The target is an RNA methyltransferase from Actinomycetes.

Target sequence: MAFDEELADRVRELIGPEPGLAEKRMFGGLAMLLNGNMAVGVRGQGGLLVRVDPDESDDLLVEPGADLMEMRGRRLRGWLTVAPSACRSDADLGRWVGRGWRTRGASPRSRRRGEPSHRAGSRS

Starting nanobody sequence: EVQLVESGGGLVQPGRSLTLSCAASGFTIDAYSMGWYRQAPGKQRELVAAIEGGSTNYADSVKGRFTISRDNAKNSIYLQMNSLRPEDTALYYCAASNMMTWSEYWGQGTQVTVSS

A model of the two together, with the target as the first chain:
């Protein structure tokens, strides 16, 4: 499904030129990776998919437009969907994007390297 | 080894129906977004239909005529194509993706030709 190109541009602007940033256009949306790890996705259904600390999921679910990603009836802690309405203001969008970035930088096994190239395994 | 194998394509007259099948192996489809893309000669590949969890989405050009479905027991998806038109002529690809792992798999395609 096509994704919202305008939302994708807004997310790119918030991240800026970032070493280790890669994008992968894929079936179902646009995935934005930091050092090979998924941080924020622009969903073909609208809105975002954001990687957060699994332990923070319950606290973030109180925010408008946030819900756990669900696959086959399983609600997946650490993966939040963010409705398009919650991405309307630049401030709200910036907070969600920042959470995805912070989670990637706070991982004990992931560190920002500054240099990592993006991945290019596209089929399109 | 991951594989997606499409079947069910063929030559049909306008107004008729076809059912495409896509059998997956090497992974279970319930953890993936699944869908169908098509590409006609000289045109860009376009999404036809997608299913993720309980939600379905369709391209405007096929809405009301095509139906995607999922059978987890057979690890397969299907595309029921009704009221076929010449402009539906294309190579139809099955695709699977998981944005959380940024993984994506494609089949080799099955040809659908709608002609008098």
């Amino acid at each position: 499904m096509a994704f919202d190109e305008e939302l994708a541009d807004r997310v790119r602007e918030l991240i800026g030129p970032e070493p280790g940033l890669a994008e992968k256009r894929m079936f179902g949306g646009l995935a934005m990776l930091l050092n090979g790890n998924m941080a924020v996705g622009v969903r073909g259904q609208g809105g975002l998919l954001v990687r957060v600390d699994p332990d923070e999921s319950d606290d973030l679910l109180v925010e408008p437009g946030a819900d756990l990603m669900e696959m086959r009836g399983r609600r997946l802690r650490g993966w939040l969907t963010v409705a398009p309405s919650a991405c309307r203001s630049d401030a709200d969008l910036g907070r969600w994007v920042g959470r995805g970035w912070r989670t990637r930088g706070a991982s004990p096994r992931s560190r920002r390297r500054g240099e990592p190239s993006h991945r290019a395994g596209s089929r399109s | 080894e991951v594989q997606l194998v499409e079947s069910g394509g063929g030559l049909v007259q306008p107004g008729r129906s076809l059912t495409l099948s896509c059998a997956a192996s090497g992974f279970t489809i319930d953890a993936y977004s699944m869908g169908w893309y098509r590409q006609a000669p000289g045109k860009q590949r376009e999404l036809v239909a997608a299913i993720e969890g309980g939600s379905t989405n369709y391209a405007d050009s096929v809405k009301g005529r095509f139906t995607i479905s999922r059978d987890n027991a057979k690890n397969s998806i299907y595309l029921q194509m009704n009221s076929l038109r010449p402009e539906d002529t294309a190579l139809y690809y099955c695709a699977a993706s998981n944005m959380m792992t940024w993984s994506e798999y494609w089949g080799q395609g099955t040809q659908v030709t709608v002609s008098s």

All structures and binding outcomes here are computed predictions, not measurements.

## Trial 1: M100A

Problem: How does the binder with M100A, in CDR3, stack up against the starting design?

Solution: Behind it in predicted binding. M100 rests against the target's M71, L76 and W79, whereas the alanine variant cannot be placed reliably. A methyl group is probably too small for this hydrophobic patch. The starting design remains the running best.

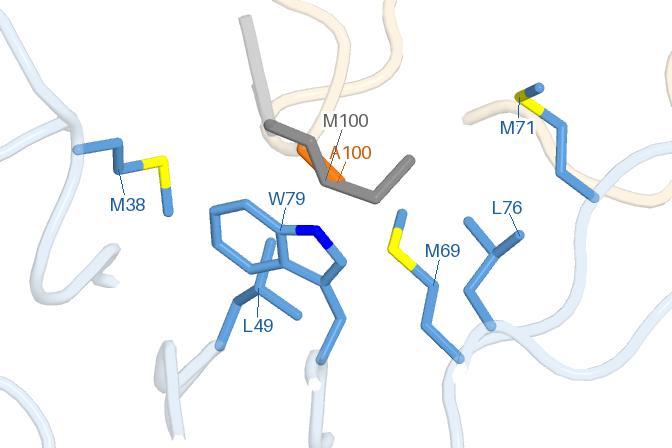
M100A is shown near target M71, L76 and W79, with the old side chain gray, the new one orange and target residues blue. The close-ups each come from a single predicted structure, whose polar contacts are dashed; the text goes by what most predictions agree on, which may be fewer bonds.

## Trial 2: M99L

Problem: Is binding preserved, improved or reduced following M99L in CDR3?

Solution: Predicted binding improves. Methionine contacts target G29, M38, G41 and L49. Leucine keeps G29 and G41, trading the others for M26, L30, A31 and R43, so its branched shape may fit these strands better. Elsewhere, binder S55 meets target Q45 and binder S97 meets target M26, while binder W102 loses a hydrogen bond to the target's G36 backbone. M99L is carried forward.

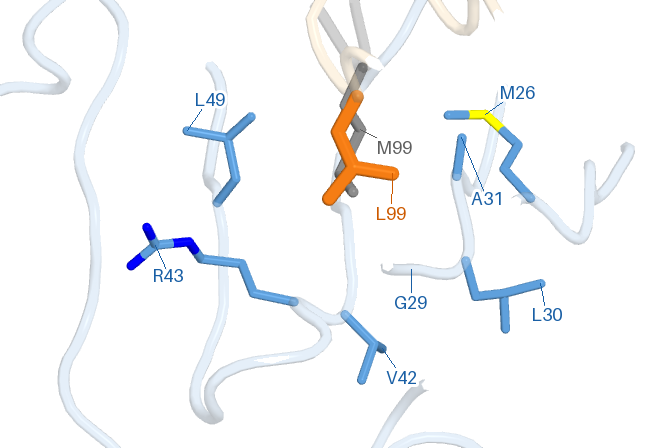
M99L is shown with target M26, G29, L30, A31 and R43.

## Trial 3: D30G

Problem: What effect does D30G, in CDR1, have on affinity?

Solution: No discernible effect is predicted. D30 lies against target R72. Glycine gives up that contact, but binder T28 picks it up, which may compensate. The running best keeps D30.

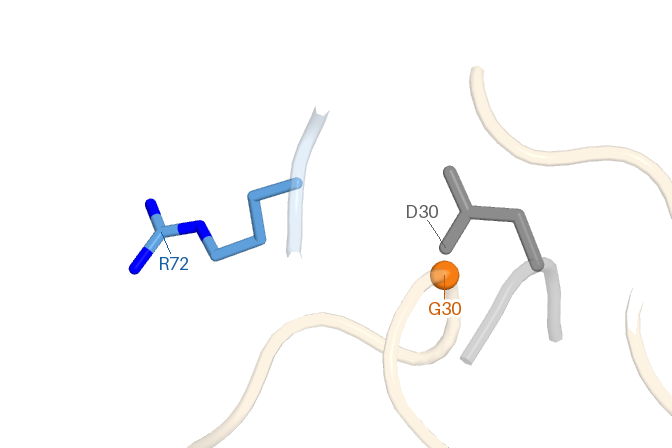
D30G is shown with target R72.

## Trial 4: E52R

Problem: Is E52R, in CDR2, likely to harm binding?

Solution: Yes, the predicted harm is large. E52 forms a salt bridge with target R43 and touches Q45. With arginine, no convincing binding arrangement emerges, probably because an attraction becomes a repulsion between positive charges. E52 stays.

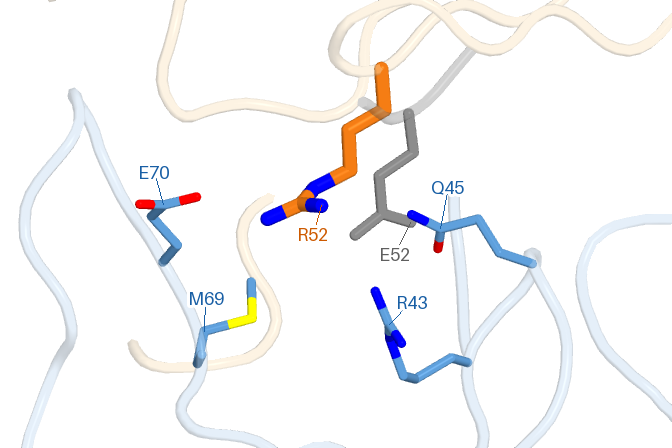
E52R is shown with target R43, Q45, M69 and E70.

## Trial 5: E104D

Problem: Could E104D, in CDR3, give the binder a tighter hold?

Solution: No, a looser hold is expected. Like glutamate, aspartate contacts target M26 and hydrogen-bonds to the F27 backbone, although binder S55 loses touch with target Q45. The shorter side chain may reach less comfortably, but the contacts do not clearly explain the decline. E104 stays.

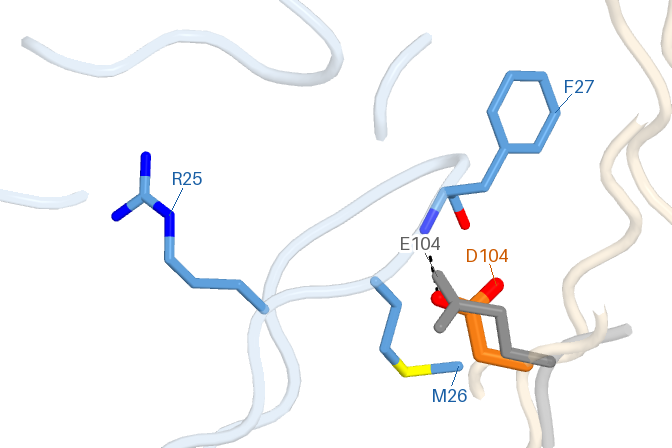
E104D is shown with target R25, M26 and F27.

## Trial 6: A31V

Problem: How does A31V, in the binder's CDR1, compare with the running best?

Solution: Roughly level in predicted binding. Alanine and valine both sit against target M71, and the extra nonpolar bulk finds no new partner. The mutation is not kept.

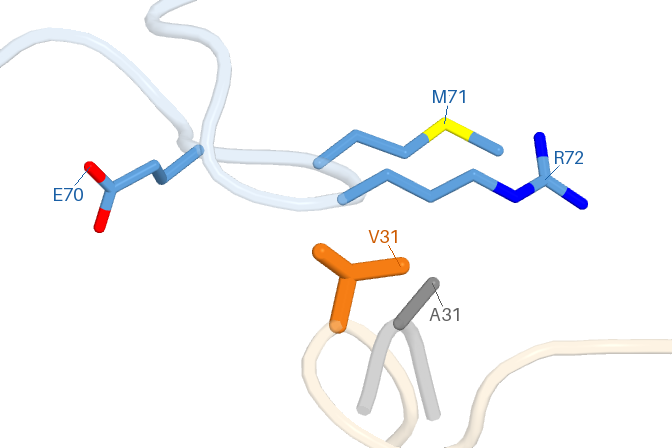
Binder A31V is shown with target E70, M71 and R72.

## Trial 7: M100P

Problem: Does M100P, in CDR3, preserve, improve or reduce binding?

Solution: It reduces predicted binding. Methionine's packing against target M69, M71, L76 and W79 gives way to a hydrogen bond between the backbones of P100 and target M38. The binder shifts: its S33 and Y37 make new contacts with target F27, and its L99 reaches target M69. However, binder A31 leaves target M71, and E52 loses target Q45 and the R43 salt bridge. These losses appear to outweigh the gains, and M100 stays.

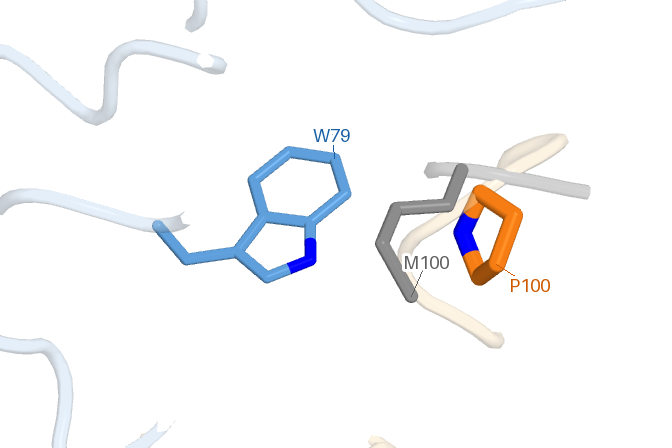
M100P is shown with target W79, the old binder superimposed on the new pose.

## Trial 8: A31E

Problem: How does A31E, in the binder's CDR1, affect affinity?

Solution: Computed affinity is essentially unchanged. The residue trades contact with target M71 for a salt bridge to R72, and binder D30 also pairs with that arginine. Meanwhile, binder S55, S97 and L99 lose target Q45, M26 and G41, respectively. Gains and losses may cancel, and the mutation is not adopted.

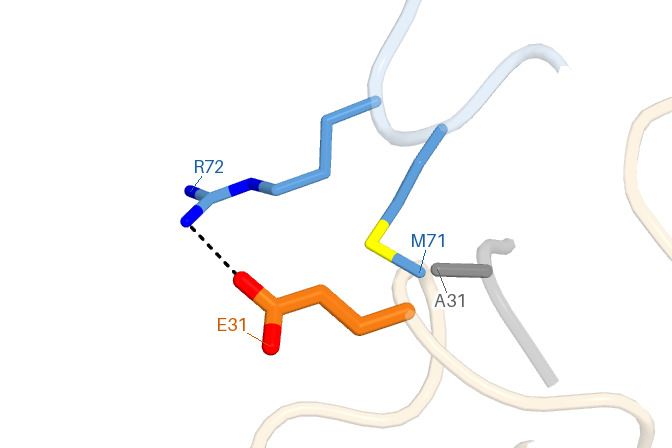
Binder A31E is shown with target M71 and R72.

## Trial 9: M100I

Problem: Is M100I, in CDR3, likely to be harmful to binding?

Solution: No, it is predicted to be neutral. Isoleucine keeps target W79 and gains L49, while losing M69, M71 and L76. Taken with alanine and proline, this suggests that the patch needs a sizeable hydrophobic side chain, though not necessarily methionine. The running best retains M100.

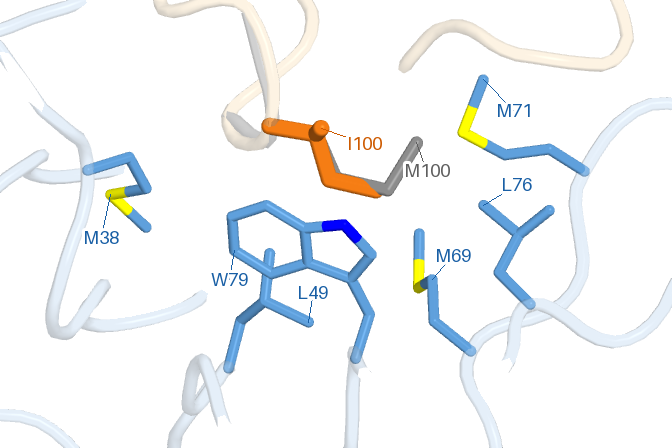
M100I is shown with target L49, M69, M71, L76 and W79.

## Trial 10: W102Q

Problem: Could W102Q, in CDR3, tighten the binder's hold?

Solution: No, the modelled hold stays similar. Tryptophan lies against target K24, L33 and M38, and glutamine against M26 and L33, while binder S97 and L99 lose target M26. Both versions hydrogen-bond to target K24 through their own backbone, which may help explain the tolerance. W102 stays.

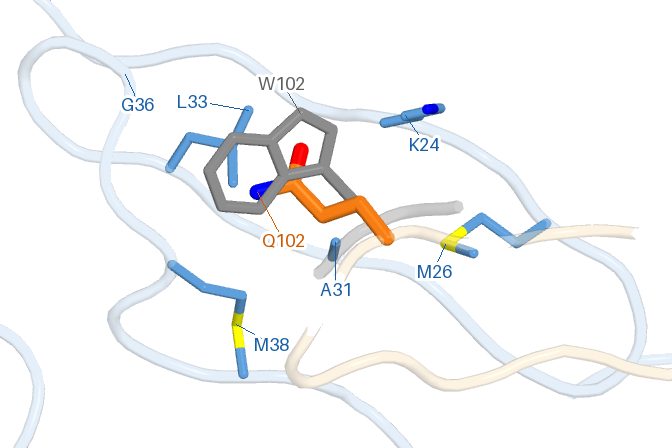
W102Q is shown with target K24, M26, L33 and M38.

## Trial 11: G35P

Problem: How does G35P, in CDR1, stack up against the running best?

Solution: Ahead of it in predicted binding. Glycine only grazes target F27, and proline has no lasting target contact, so the benefit seems indirect, perhaps from a stiffer backbone. Binder D30 gains a backbone-to-backbone hydrogen bond with target R72, which binder A31 now touches too. Target F27 exchanges binder L47 and A50 for R45, and binder E52 stops packing against target Q45. G35P joins M99L in the running best.

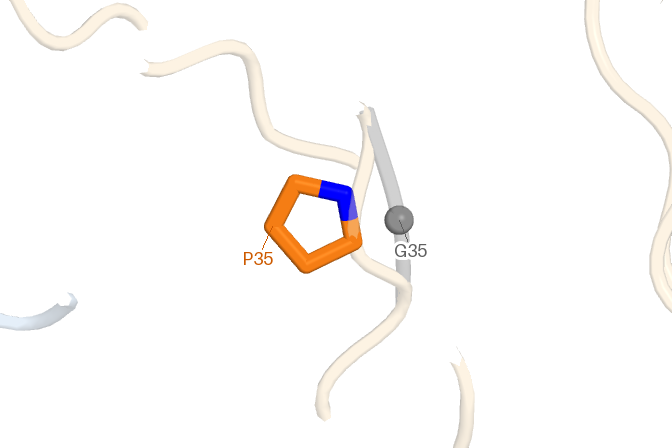
G35P is shown with the old binder superimposed on the new pose and no target residue close enough to draw.

## Trial 12: E104M

Problem: Is binding preserved, improved or reduced following E104M in CDR3?

Solution: Predicted binding is greatly reduced. E104 now lies against target M26 and F27 and hydrogen-bonds to the backbone of F27 and G28. The methionine variant has no dependable placement, plausibly because a thioether cannot replace a carboxylate as a hydrogen-bond acceptor. E104 stays.

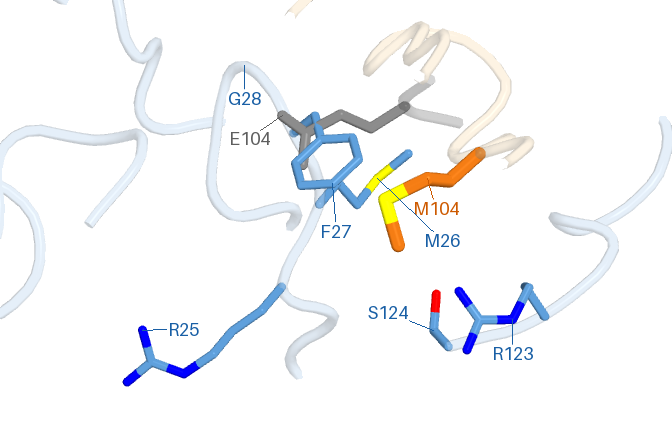
E104M is shown with target R25, M26, F27 and G28.

## Trial 13: S33R

Problem: What does S33R, in CDR1, do to affinity?

Solution: Predicted affinity falls sharply. Serine only brushes target Q45 and M71, yet arginine leaves the complex without a well-defined arrangement. Since serine has little contact to lose, the new bulk or positive charge is the likelier cause. S33 stays.

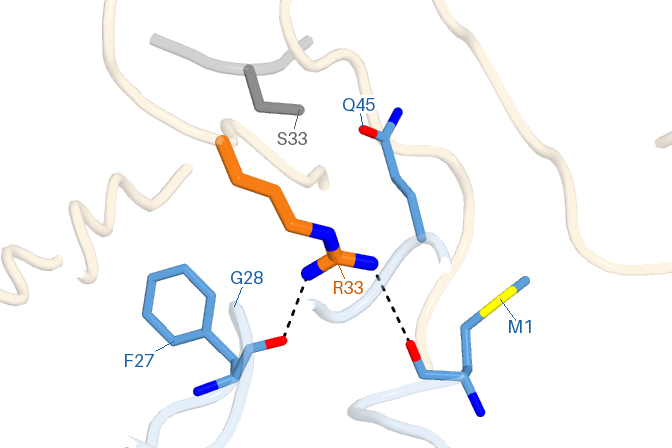
S33R is shown with target M1, F27, G28 and Q45.

## Trial 14: E104G

Problem: Is E104G, in CDR3, likely to harm binding?

Solution: Yes, severe harm is predicted. Glycine only skims target F27, losing glutamate's contact with M26 and its hydrogen bonds to the F27 and G28 backbone. A new contact between binder S97 and target G28 apparently cannot compensate. The mutation is discarded.

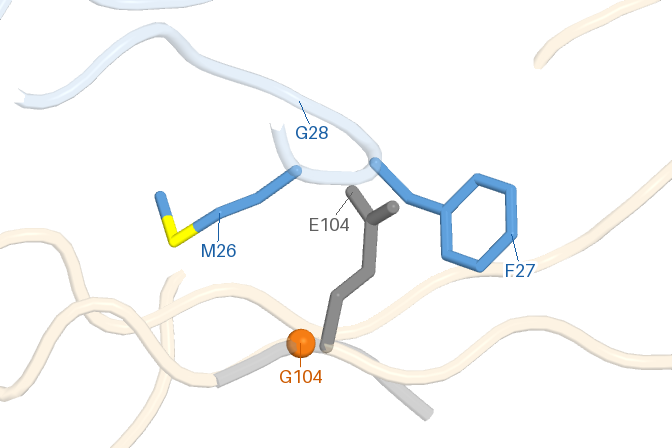
E104G is shown with target M26, F27 and G28.

## Trial 15: Y32F

Problem: Could Y32F, in CDR1, give a tighter hold on the target?

Solution: No, the hold is expected to stay similar. Either ring makes only glancing contact with target M71, so the tyrosine hydroxyl seems to contribute little. Y32 stays.

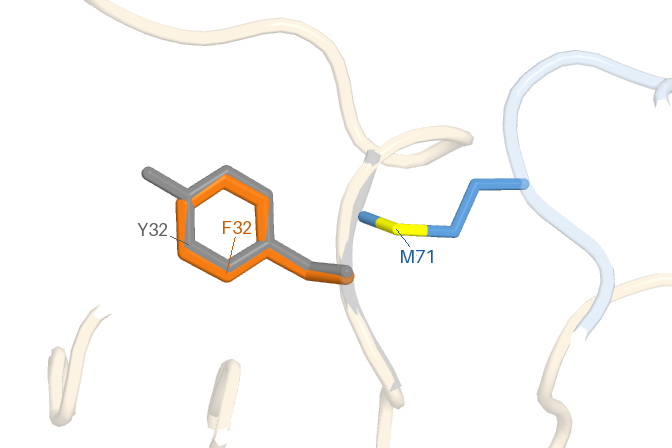
Y32F is shown with target M71.

## Trial 16: S97N

Problem: Where does S97N, in CDR3, stand against the running best?

Solution: Ahead of it in computed binding. In the running best, S97 has no persistent target contact, whereas asparagine settles against target M26. Its longer reach may fill a small gap. S97N is carried forward with G35P and M99L.

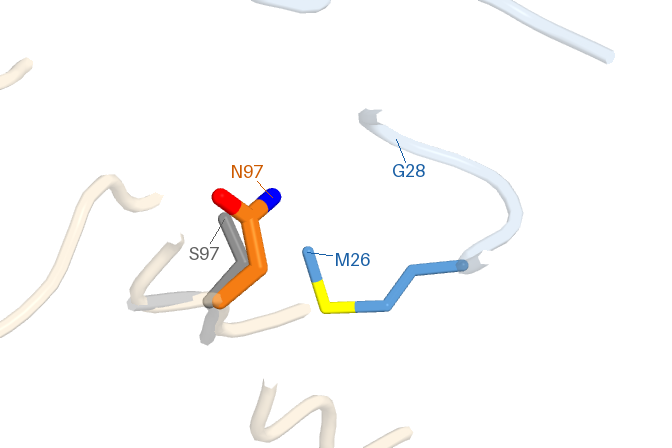
S97N is shown with target M26 and G28.

## Trial 17: W102F

Problem: Does W102F, in CDR3, preserve, improve or reduce binding?

Solution: Predicted binding is preserved. Phenylalanine retains tryptophan's contacts with target K24 and L33 and adds target A31 and M38, without a clear benefit. As with glutamine, the large indole ring appears dispensable. The running best keeps W102.

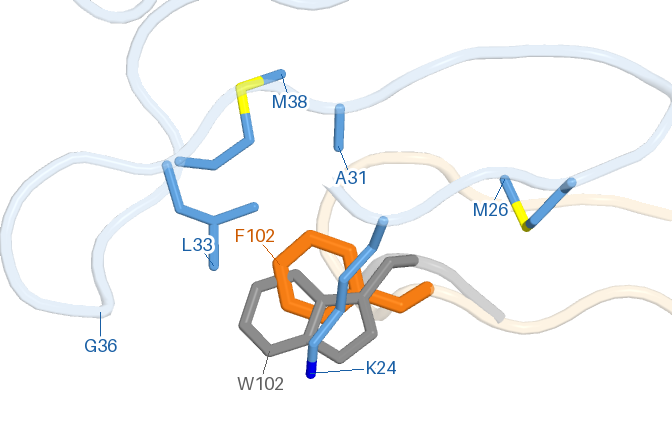
W102F is shown with target K24, A31, L33 and M38.

## Trial 18: E104L

Problem: What effect does E104L, in CDR3, have on affinity?

Solution: Modelled affinity drops steeply. Glutamate contacts target M26 and bonds to the F27 and G28 backbone, while the leucine variant yields no trustworthy complex. Leucine's side chain cannot accept hydrogen bonds, which supports the inference that nonpolar contact alone is insufficient here. E104 stays.

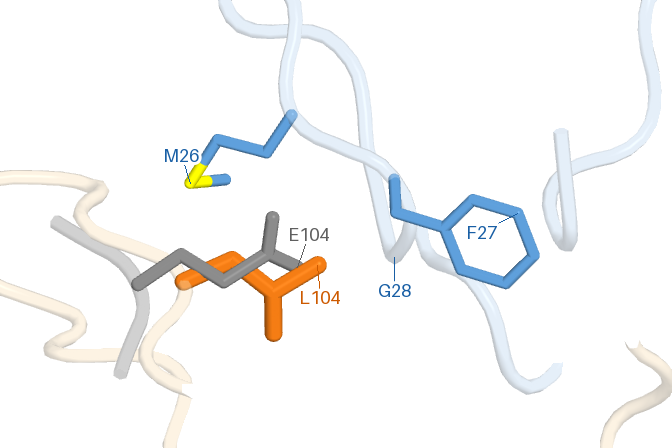
E104L is shown with target M26, F27 and G28, the variant superimposed on the earlier design's pose.

## What the target wants from a binder

The overall best design carries G35P, M99L and S97N, and is predicted to bind far better than the starting nanobody.

Final sequence: EVQLVESGGGLVQPGRSLTLSCAASGFTIDAYSMPWYRQAPGKQRELVAAIEGGSTNYADSVKGRFTISRDNAKNSIYLQMNSLRPEDTALYYCAANNLMTWSEYWGQGTQVTVSS

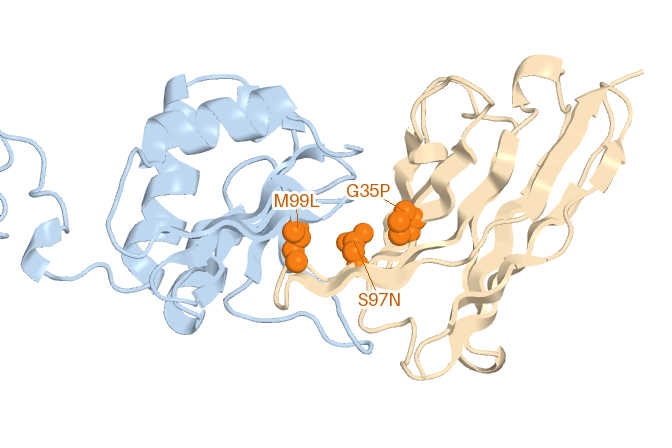
The whole final complex is shown with the target pale blue, the binder pale orange and the side chains that differ from the start as orange spheres.

The predictions favor an interface built largely on the binder's CDR3. Leucine is preferred to methionine at 99, against the target strands around M26, L30 and R43. Position 100 calls for a substantial hydrophobic side chain, methionine or isoleucine, beside target W79. Glutamate is favored at 104, where it bonds to the target's F27 and G28 backbone, and at 52 in CDR2, where it pairs with target R43. Asparagine at 97 adds contact with target M26, and proline at 35 seems to help indirectly.

Binder positions 30, 31, 32 and 102 tolerate the substitutions tried, without predicted gain. The predictions argue against alanine or proline at 100 and aspartate at 104, and most strongly against arginine at 33 or 52 and methionine, leucine or glycine at 104.